# Fitting a minibinder to the strands and loops of LppV

How does a small helical protein hold on to a surface where charged and greasy side chains lie side by side? This site on the lipoprotein LppV from Lolliginicoccus, mostly strands and loops, mixes arginines and carboxylates with valines and alanines. Burying the nonpolar groups risks cutting their charged neighbors off from water without giving them a partner.

The target sequence, which may be one domain of LppV: MPIISAALAVSGCGEAMNNPYNHSEQEVAHAAATLRGLPALEETEAQIVAVVAKIKAAASRINAGLQWEEARPRRAGGCGGAFANTDGSSVTMAVWVSDTPIPDNDWPAILRAARDIAAGSGITGIAVRADKPGHHDVVLTGEAGTRIALGTKLAASISSETGCRYTAQDMPTGIAKG

The starting 78-residue minibinder: MTKEEKAEAFLEWFLKNAKVAPPDAIDAYLMKYLRKFVEQELGEEFSEEVYQEYMDLLIEQNGLSSMEELVEAVDAAL

This is the structural model for those sequences.
């Protein structure tokens, strides 16, 4: 298979600081400070699990043929991007799928419900990756990589990630850092 | 069939039969449909260990380095 030149991802558009593979000490300190200002991983996960449960319920009320099953279990891991050199963690939550896709006629109402529910927990950003007959795909976004993806084509899916957080155990007490 | 031949047969069957949603869930569909393939087409037991074994073989057989690359390749083939 030919290697796409853009896949040489080591190229200059990412090299504004000659991104050698590490962040500076100042960048790592800034990333860590950002994480200290966010809720712990466990609290964030519980919040998003609840948001996703409400979205599933709302979608099934709008279309009773949408029956959600867990397809991939939860997975924990480290952080990437700006947070890669921190001690933060992230969770990719269980993925929910429906063999019945979301019909075009139901998509606007289901998307509206999903956005309203997510916004109640501060997840207010949205990126539309596809929006055409038979194919809709959006990502609802929050802080530091929090995301919920809702999509449909030949089936439907809801996936989510906490984004980067410190675990409750790893949260620094503010005073101890002296 | 060898394990390698089973993995190749699964991928061919998956690309022909699977009804999938957008890319963020492709790994979930791989797991769901592998369970069907192993249990229904091969008459064998399915487990997360079997799933990981198949994914590792597909990554290696296709010259890939990670699950993320496998997901991208499967998305492109669908």
């Amino acid at each position: 298979m030919p290697i796409i030149s853009a896949a040489l991802a080591v190229s200059g558009c990412g090299e504004a600081m000659n991104n050698p593979y590490n962040h500076s000490e100042q960048e790592v300190a800034h990333a860590a400070a950002t994480l200290r200002g966010l809720p712990a991983l466990e609290e964030t996960e519980a919040q998003i699990v609840a948001v996703v449960a409400k979205i599933k319920a709302a979608a099934s009320r709008i279309n009773a043929g949408l029956q959600w099953e867990e397809a991939r279990p939860r997975r924990a891991g480290g952080c990437g991007g700006a947070f890669a050199n921190t001690d933060g963690s992230s969770v990719t939550m269980a993925v929910w799928v429906s063999d019945t896709p979301i019909p075009d006629n139901d998509w606007p109402a289901i998307l509206r419900a999903a956005r309203d529910i997510a916004a109640g927990s501060g997840i207010t950003g949205i990126a539309v990756r596809a929006d055409k007959p038979g194919h809709h795909d959006v990502v609802l976004t929050g802080e530091a990589g929090t995301r919920i993806a809702l999509g449909t084509k030949l089936a439907a899916s809801i996936s989510s990630e906490t984004g980067c957080r410190y675990t409750a155990q790893d949260m620094p007490t503010g005073i101890a850092k002296g | 069939m060898t394990k390698e031949e089973k993995a190749e047969a699964f991928l061919e069957w998956f690309l022909k039969n699977a009804k999938v949603a957008p890319p963020d869930a492709i790994d979930a569909y791989l797991m769901k449909y592998l369970r069907k393939f192993v249990e229904q087409e091969l008459g064998e037991e399915f487990s997360e260990e079997v799933y990981q074994e198949y994914m590792d073989l597909l990554i290696e057989q296709n010259g890939l380095s990670s699950m993320e690359e496998l997901v991208e390749a499967v998305d492109a083939a669908l």

All structures and binding effects here come from a model, and none is an experimental result. Each variant is built from, and compared with, the best design so far, called the reference.

## The binder's loop and helix 2

In the starting design, a binder loop runs along the target's L154 to S157 and reaches its R129 and R147. The binder's helix 2 then crosses the target's V95, V97 and R72.

The loop mutations V20K and D24E together bring a large predicted loss. In the reference, V20 makes a backbone hydrogen bond with the target's L154, and D24 forms salt bridges with its R129 and R147. The model cannot place the variant reliably, so neither mutation can be singled out.

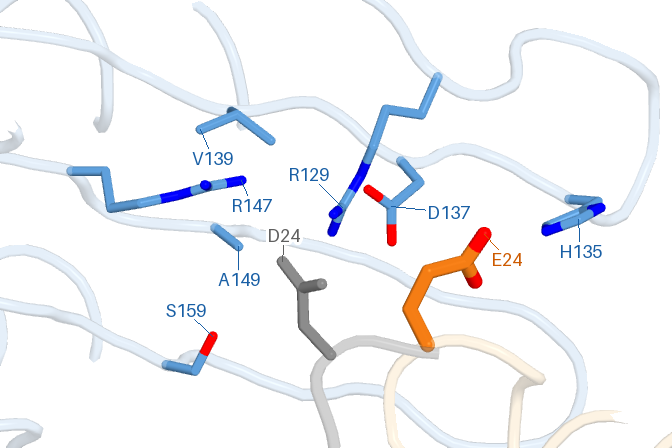
D24E near the target's R129 and R147, with the old side chain gray, the new one orange and target residues blue. Each close-up shows one of several predicted models, with close polar atoms joined by dashes; only those that persist from model to model count as bonds in the text.

Pairing D24E with E48R, in helix 3, also ranks far worse. E48 only grazes the target's P73, and the variant's position is again uncertain. Glutamate's extra carbon may misplace the charge at 24, though reversing the charge at 48 could also hurt beside an arginine-rich surface.

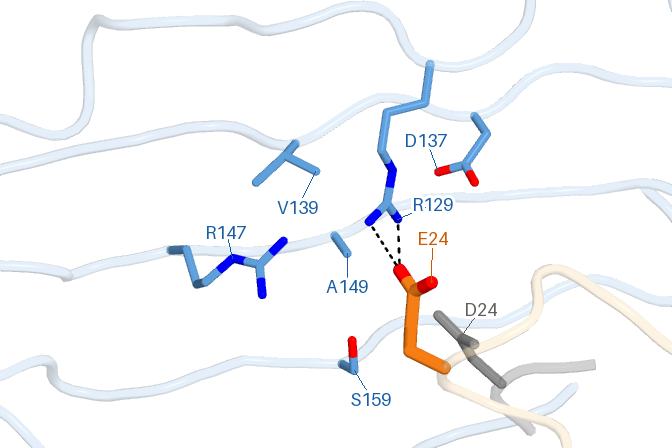
D24E with the target's R129, D137 and R147.

With A21S alone, the design is less likely to bind, by the model. This loop alanine rests against the target's A156 and S157. Serine adds only a hydroxyl, but no dependable complex emerges to show why it costs anything here.

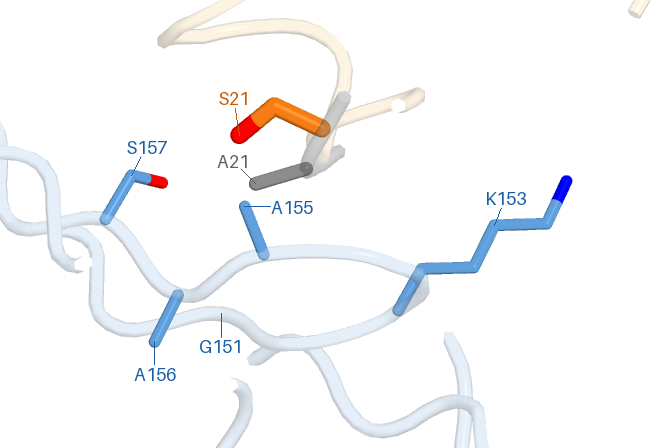
A21S beside the target's A155, A156 and S157.

Predicted affinity falls steeply with A28K and M31I, both in helix 2. A28 lies against the target's A71 and V95, and M31 against its P73. The variant has no trustworthy placement. A long, charged lysine plausibly overfills the alanine's space, but the isoleucine may share the blame.

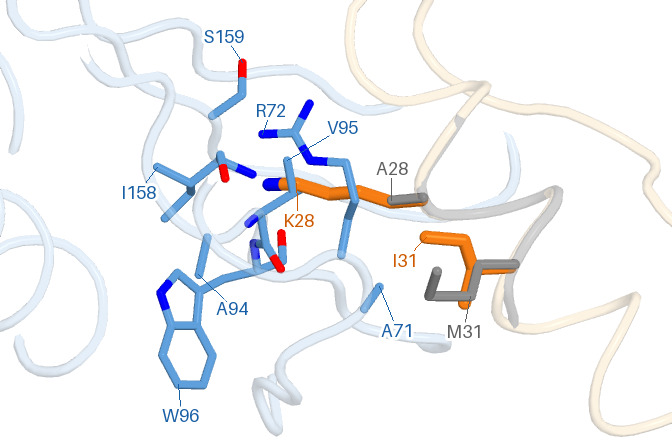
A28K and M31I, laid onto the earlier design's pose, near the target's A71, R72 and V95.

M31Y ranks higher and becomes the reference. The tyrosine keeps methionine's contact with the target's P73 and adds its R72, which also gains a salt bridge from the binder's E48 and a contact from its Y51. Aromatic rings suit arginine's flat, charged end, and this one seems to help gather helices 2 and 3 around it.

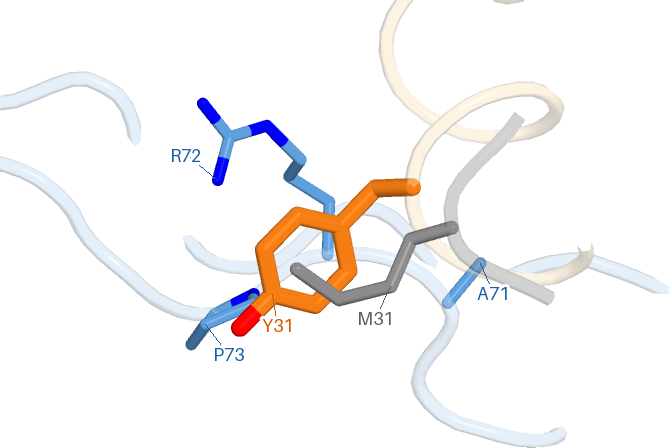
M31Y with the target's A71, R72 and P73.

## The loop along the target's strands

P23T with A25P leaves the ranking about level, and neither is kept. T23 brushes the target's D137, as proline did, and also its R129. P25 sits more firmly against the target's S157 than alanine did, yet the added contact brings no net predicted benefit.

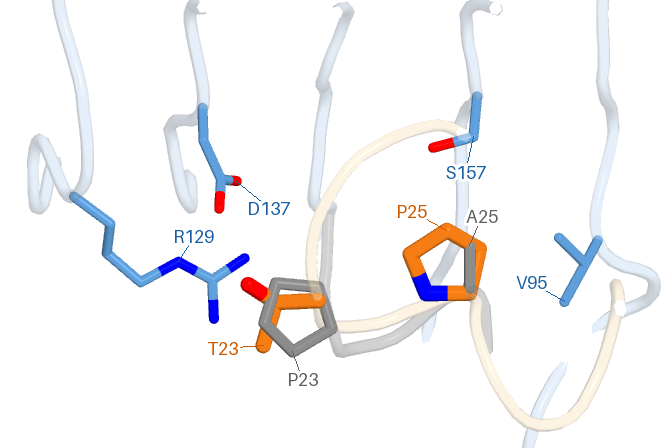
A25P and P23T near the target's R129, D137 and S157, with the old binder laid onto the new pose.

The combination of K19T and A21Y ranks lower. The shorter threonine hardly reaches the target's L154, which lysine lay against, while position 21 trades the target's A156 for A155. The binder's V20 picks up the target's K153 and L154, apparently too little to compensate.

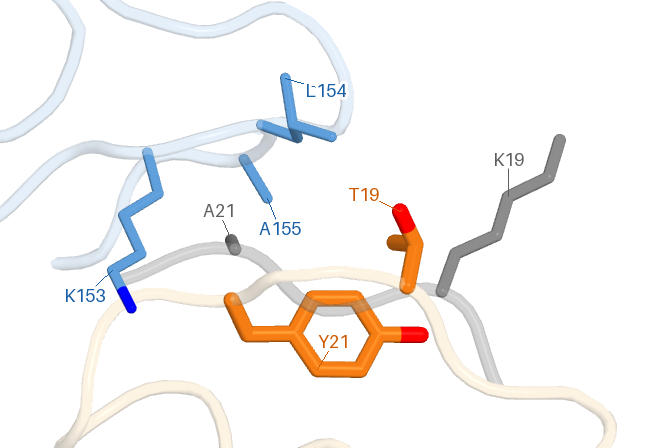
A21Y and K19T near the target's K153, L154 and A155, with the old binder laid onto the new pose.

P22S gives a predicted gain and is carried forward. Proline pressed against the target's D137 and G151, whereas serine only skims its D137 and S157. The benefit may lie in the neighbors: the binder's A21 gains the target's A155 and S157, and its Y29 hydrogen-bonds to the backbone of the target's A156. Removing proline's rigid ring perhaps lets the loop settle.

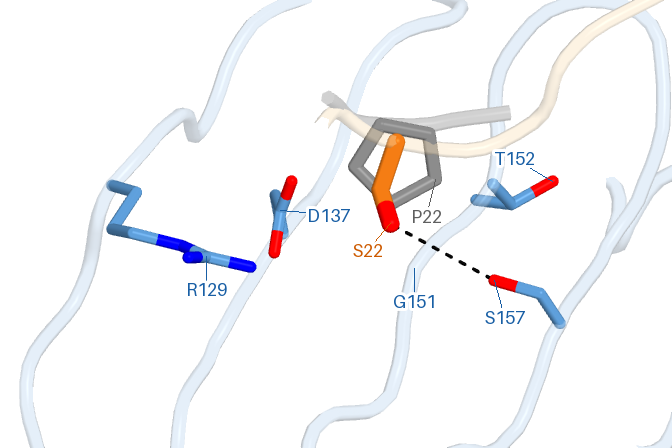
P22S among the target's D137, G151 and S157.

After K19G, the design is much less likely to bind, by the model. Glycine has no side chain to cover the target's L154, and the contacts just gained with its S157 and the A156 backbone disappear. Extra flexibility may loosen the whole loop.

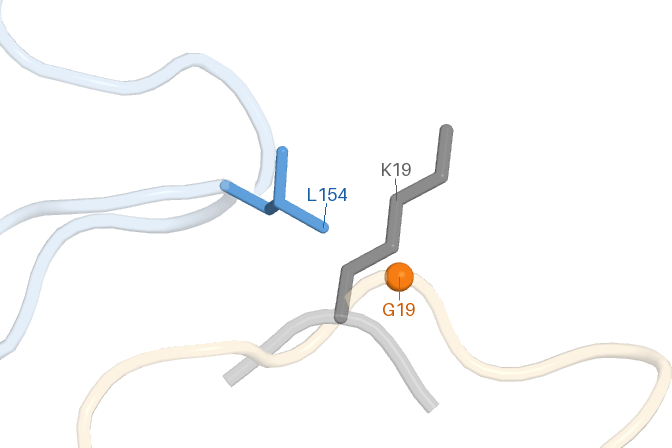
K19G next to the target's L154.

K19L ranks about the same, so lysine stays. Leucine preserves the contact with the target's L154, although the binder's Y29 loses the target's A155. Alongside the glycine result, this suggests that lysine contributes its hydrocarbon stem more than its charge.

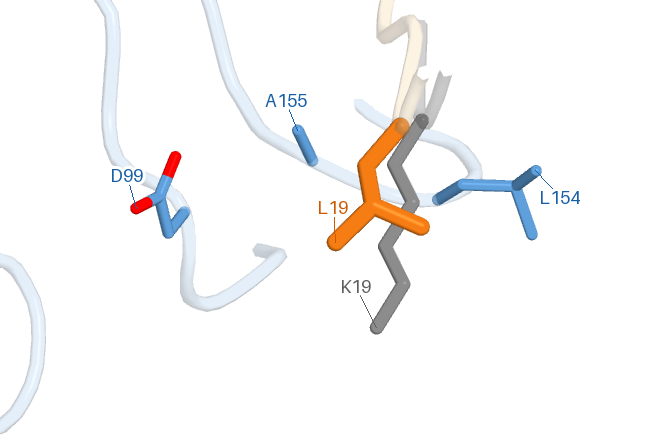
K19L with the target's D99, L154 and A155.

Predicted affinity rises when A21S is combined with D27E in helix 2, and both join the reference. S21 keeps contact with the target's A156 and S157 and adds a hydrogen bond to S157. E27 retains aspartate's salt bridge with the target's R72. A21S ranked worse in the starting design, so the difference may come from D27E or from the Y31 and S22 now present.

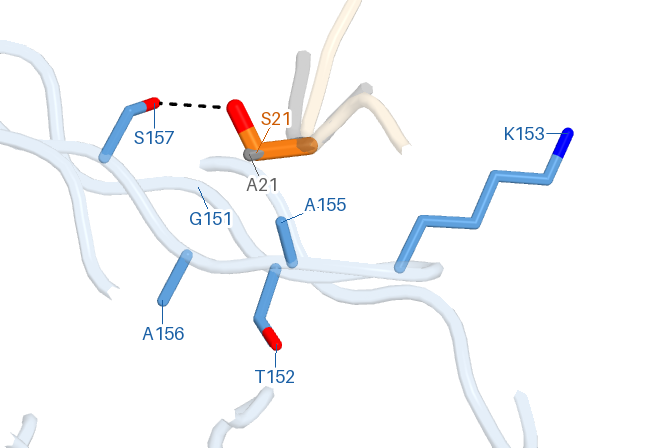
A21S with the target's A155, A156 and S157.

## Helices 3 and 4

V50I in helix 3 and D75E in helix 4 make no appreciable predicted difference and are dropped. Neither position holds a lasting contact with the target, before or after. Elsewhere, the binder's D24 gains the target's A149, while its S21 fits less closely against the target's S157.

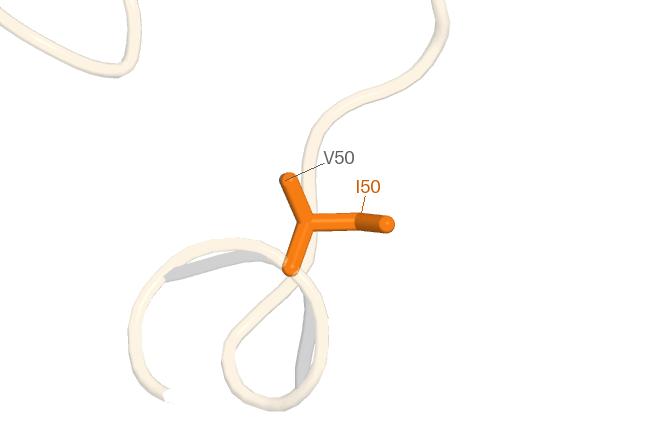
V50I, with the old binder laid onto the new pose and no target residue near enough to draw.

## Around the target's S157

S21V, in the loop, ranks far lower. Valine cannot make serine's hydrogen bond to the target's S157 and only grazes its L154 and A155. The binder shifts, losing the contact between K19 and the target's L154 and a backbone hydrogen bond from V20 to the target's A155. A branched side chain may not fit so close to the target's backbone.

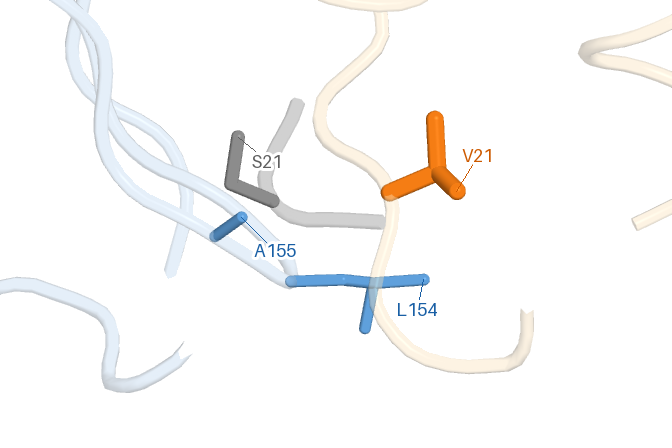
S21V near the target's L154 and A155, with the old binder laid onto the new pose.

A large predicted loss follows S21R with Y31Q. The mutations remove both the hydroxyl that bonds to the target's S157 and the ring beside its R72 and P73. Either could matter, and the model finds no convincing arrangement for the complex.

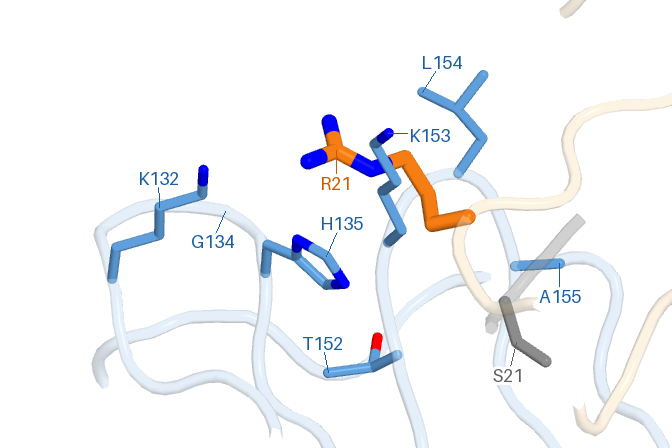
S21R, laid onto the earlier design's pose, near the target's T152, K153 and A155.

With S22R and E48F, predicted affinity drops sharply. Where serine made only light contact, R22 hydrogen-bonds to the target's S157 and S159 but brings a positive charge close to its R129. F48 gives up the salt bridge to the target's R72, and as the binder shifts, its A28 and Y51 leave that arginine too. The new hydrogen bonds seem unable to offset the poorer charge pairing.

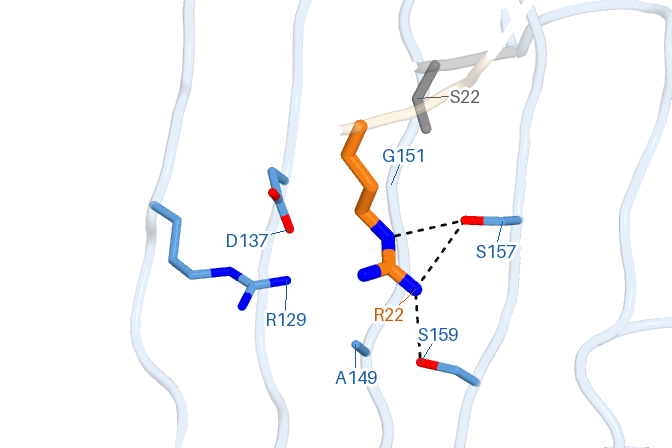
S22R among the target's R129, D137, S157 and S159.

A25T in the loop with Y29L in helix 2 ranks worse. T25 is only loosely in touch with the target's V95 and S157, much as alanine was with S157. Leucine lacks tyrosine's hydrogen bond to the backbone of the target's A156 and scarcely reaches its V97, making Y29L the likelier, though unproven, cause.

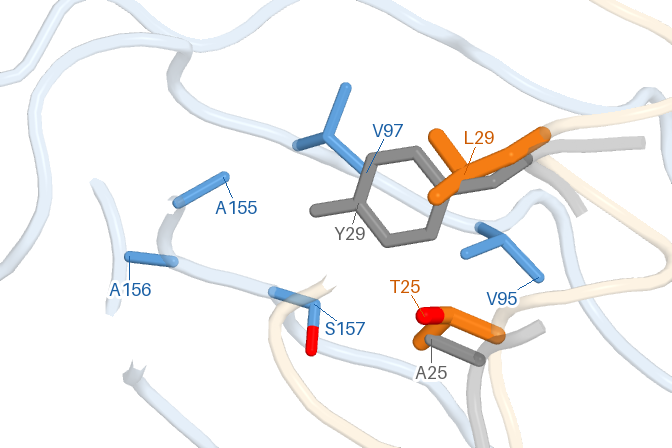
Y29L and A25T with the target's V95, V97 and A156.

A25V with E68D, in helix 4, is more likely to bind, by the model, and becomes the reference. Alanine only brushed the target's S157, while V25 nestles against its V95, a natural nonpolar pairing. D68 makes faint contact with the target's M17, where glutamate had no steady partner. The valine is the more plausible contributor, but it is not tested alone.

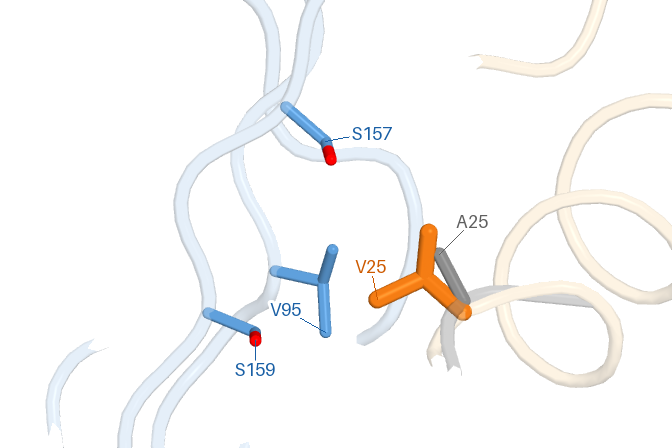
A25V near the target's V95, S157 and S159, with the old binder laid onto the new pose.

S21T produces a large predicted loss. Threonine keeps serine's hydrogen bond to the target's S157, adds one to the A155 backbone and moves against G151 and T152, but the binder's V25 loses the target's V95. As with valine, branching at 21 may displace the loop, though the contacts do not fully explain so large a drop.

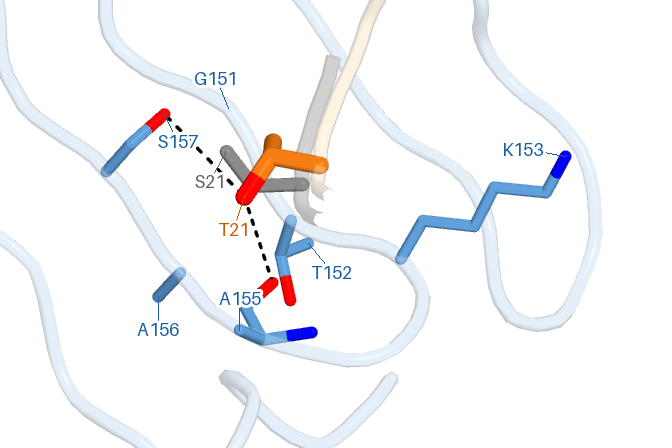
S21T with the target's G151, T152, A155 and S157.

## The whole interface

The best design carries A21S, P22S, A25V, D27E, M31Y and E68D. It ranks far higher than the start, and its interface is modelled with confidence.

Its sequence: MTKEEKAEAFLEWFLKNAKVSSPDVIEAYLYKYLRKFVEQELGEEFSEEVYQEYMDLLIEQNGLSSMDELVEAVDAAL

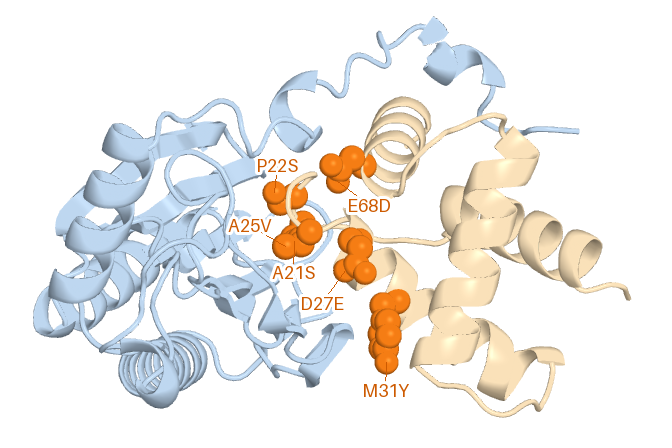
The final complex, with the target pale blue, the binder pale orange and side chains that differ from the start as orange spheres.

The predictions favor a binder loop that lies close along the target. Position 19 needs enough hydrocarbon to cover the target's L154, as lysine or leucine provides, and V20 bonds to that residue's backbone. Position 21 suits a small, unbranched side chain. In the best design, S21 hydrogen-bonds to the target's S157 and S22 to its D137, while D24 pairs with its R129 and R147.

Further along, the model favors small nonpolar residues, V25 and A28, over the target's V95, and Y29 over its V97. The target's R72 is best served by aromatic and acidic neighbors, here the binder's Y31, Y51, E27 and E48. The binder's K32 pairs with the target's E69 and D99.

The clearest things to avoid are glycine at 19 and valine or threonine at 21. On the weaker evidence of paired mutations, the predictions also discourage lengthening D24, enlarging A28, replacing Y29 or E48, and putting positive charge near the target's arginines.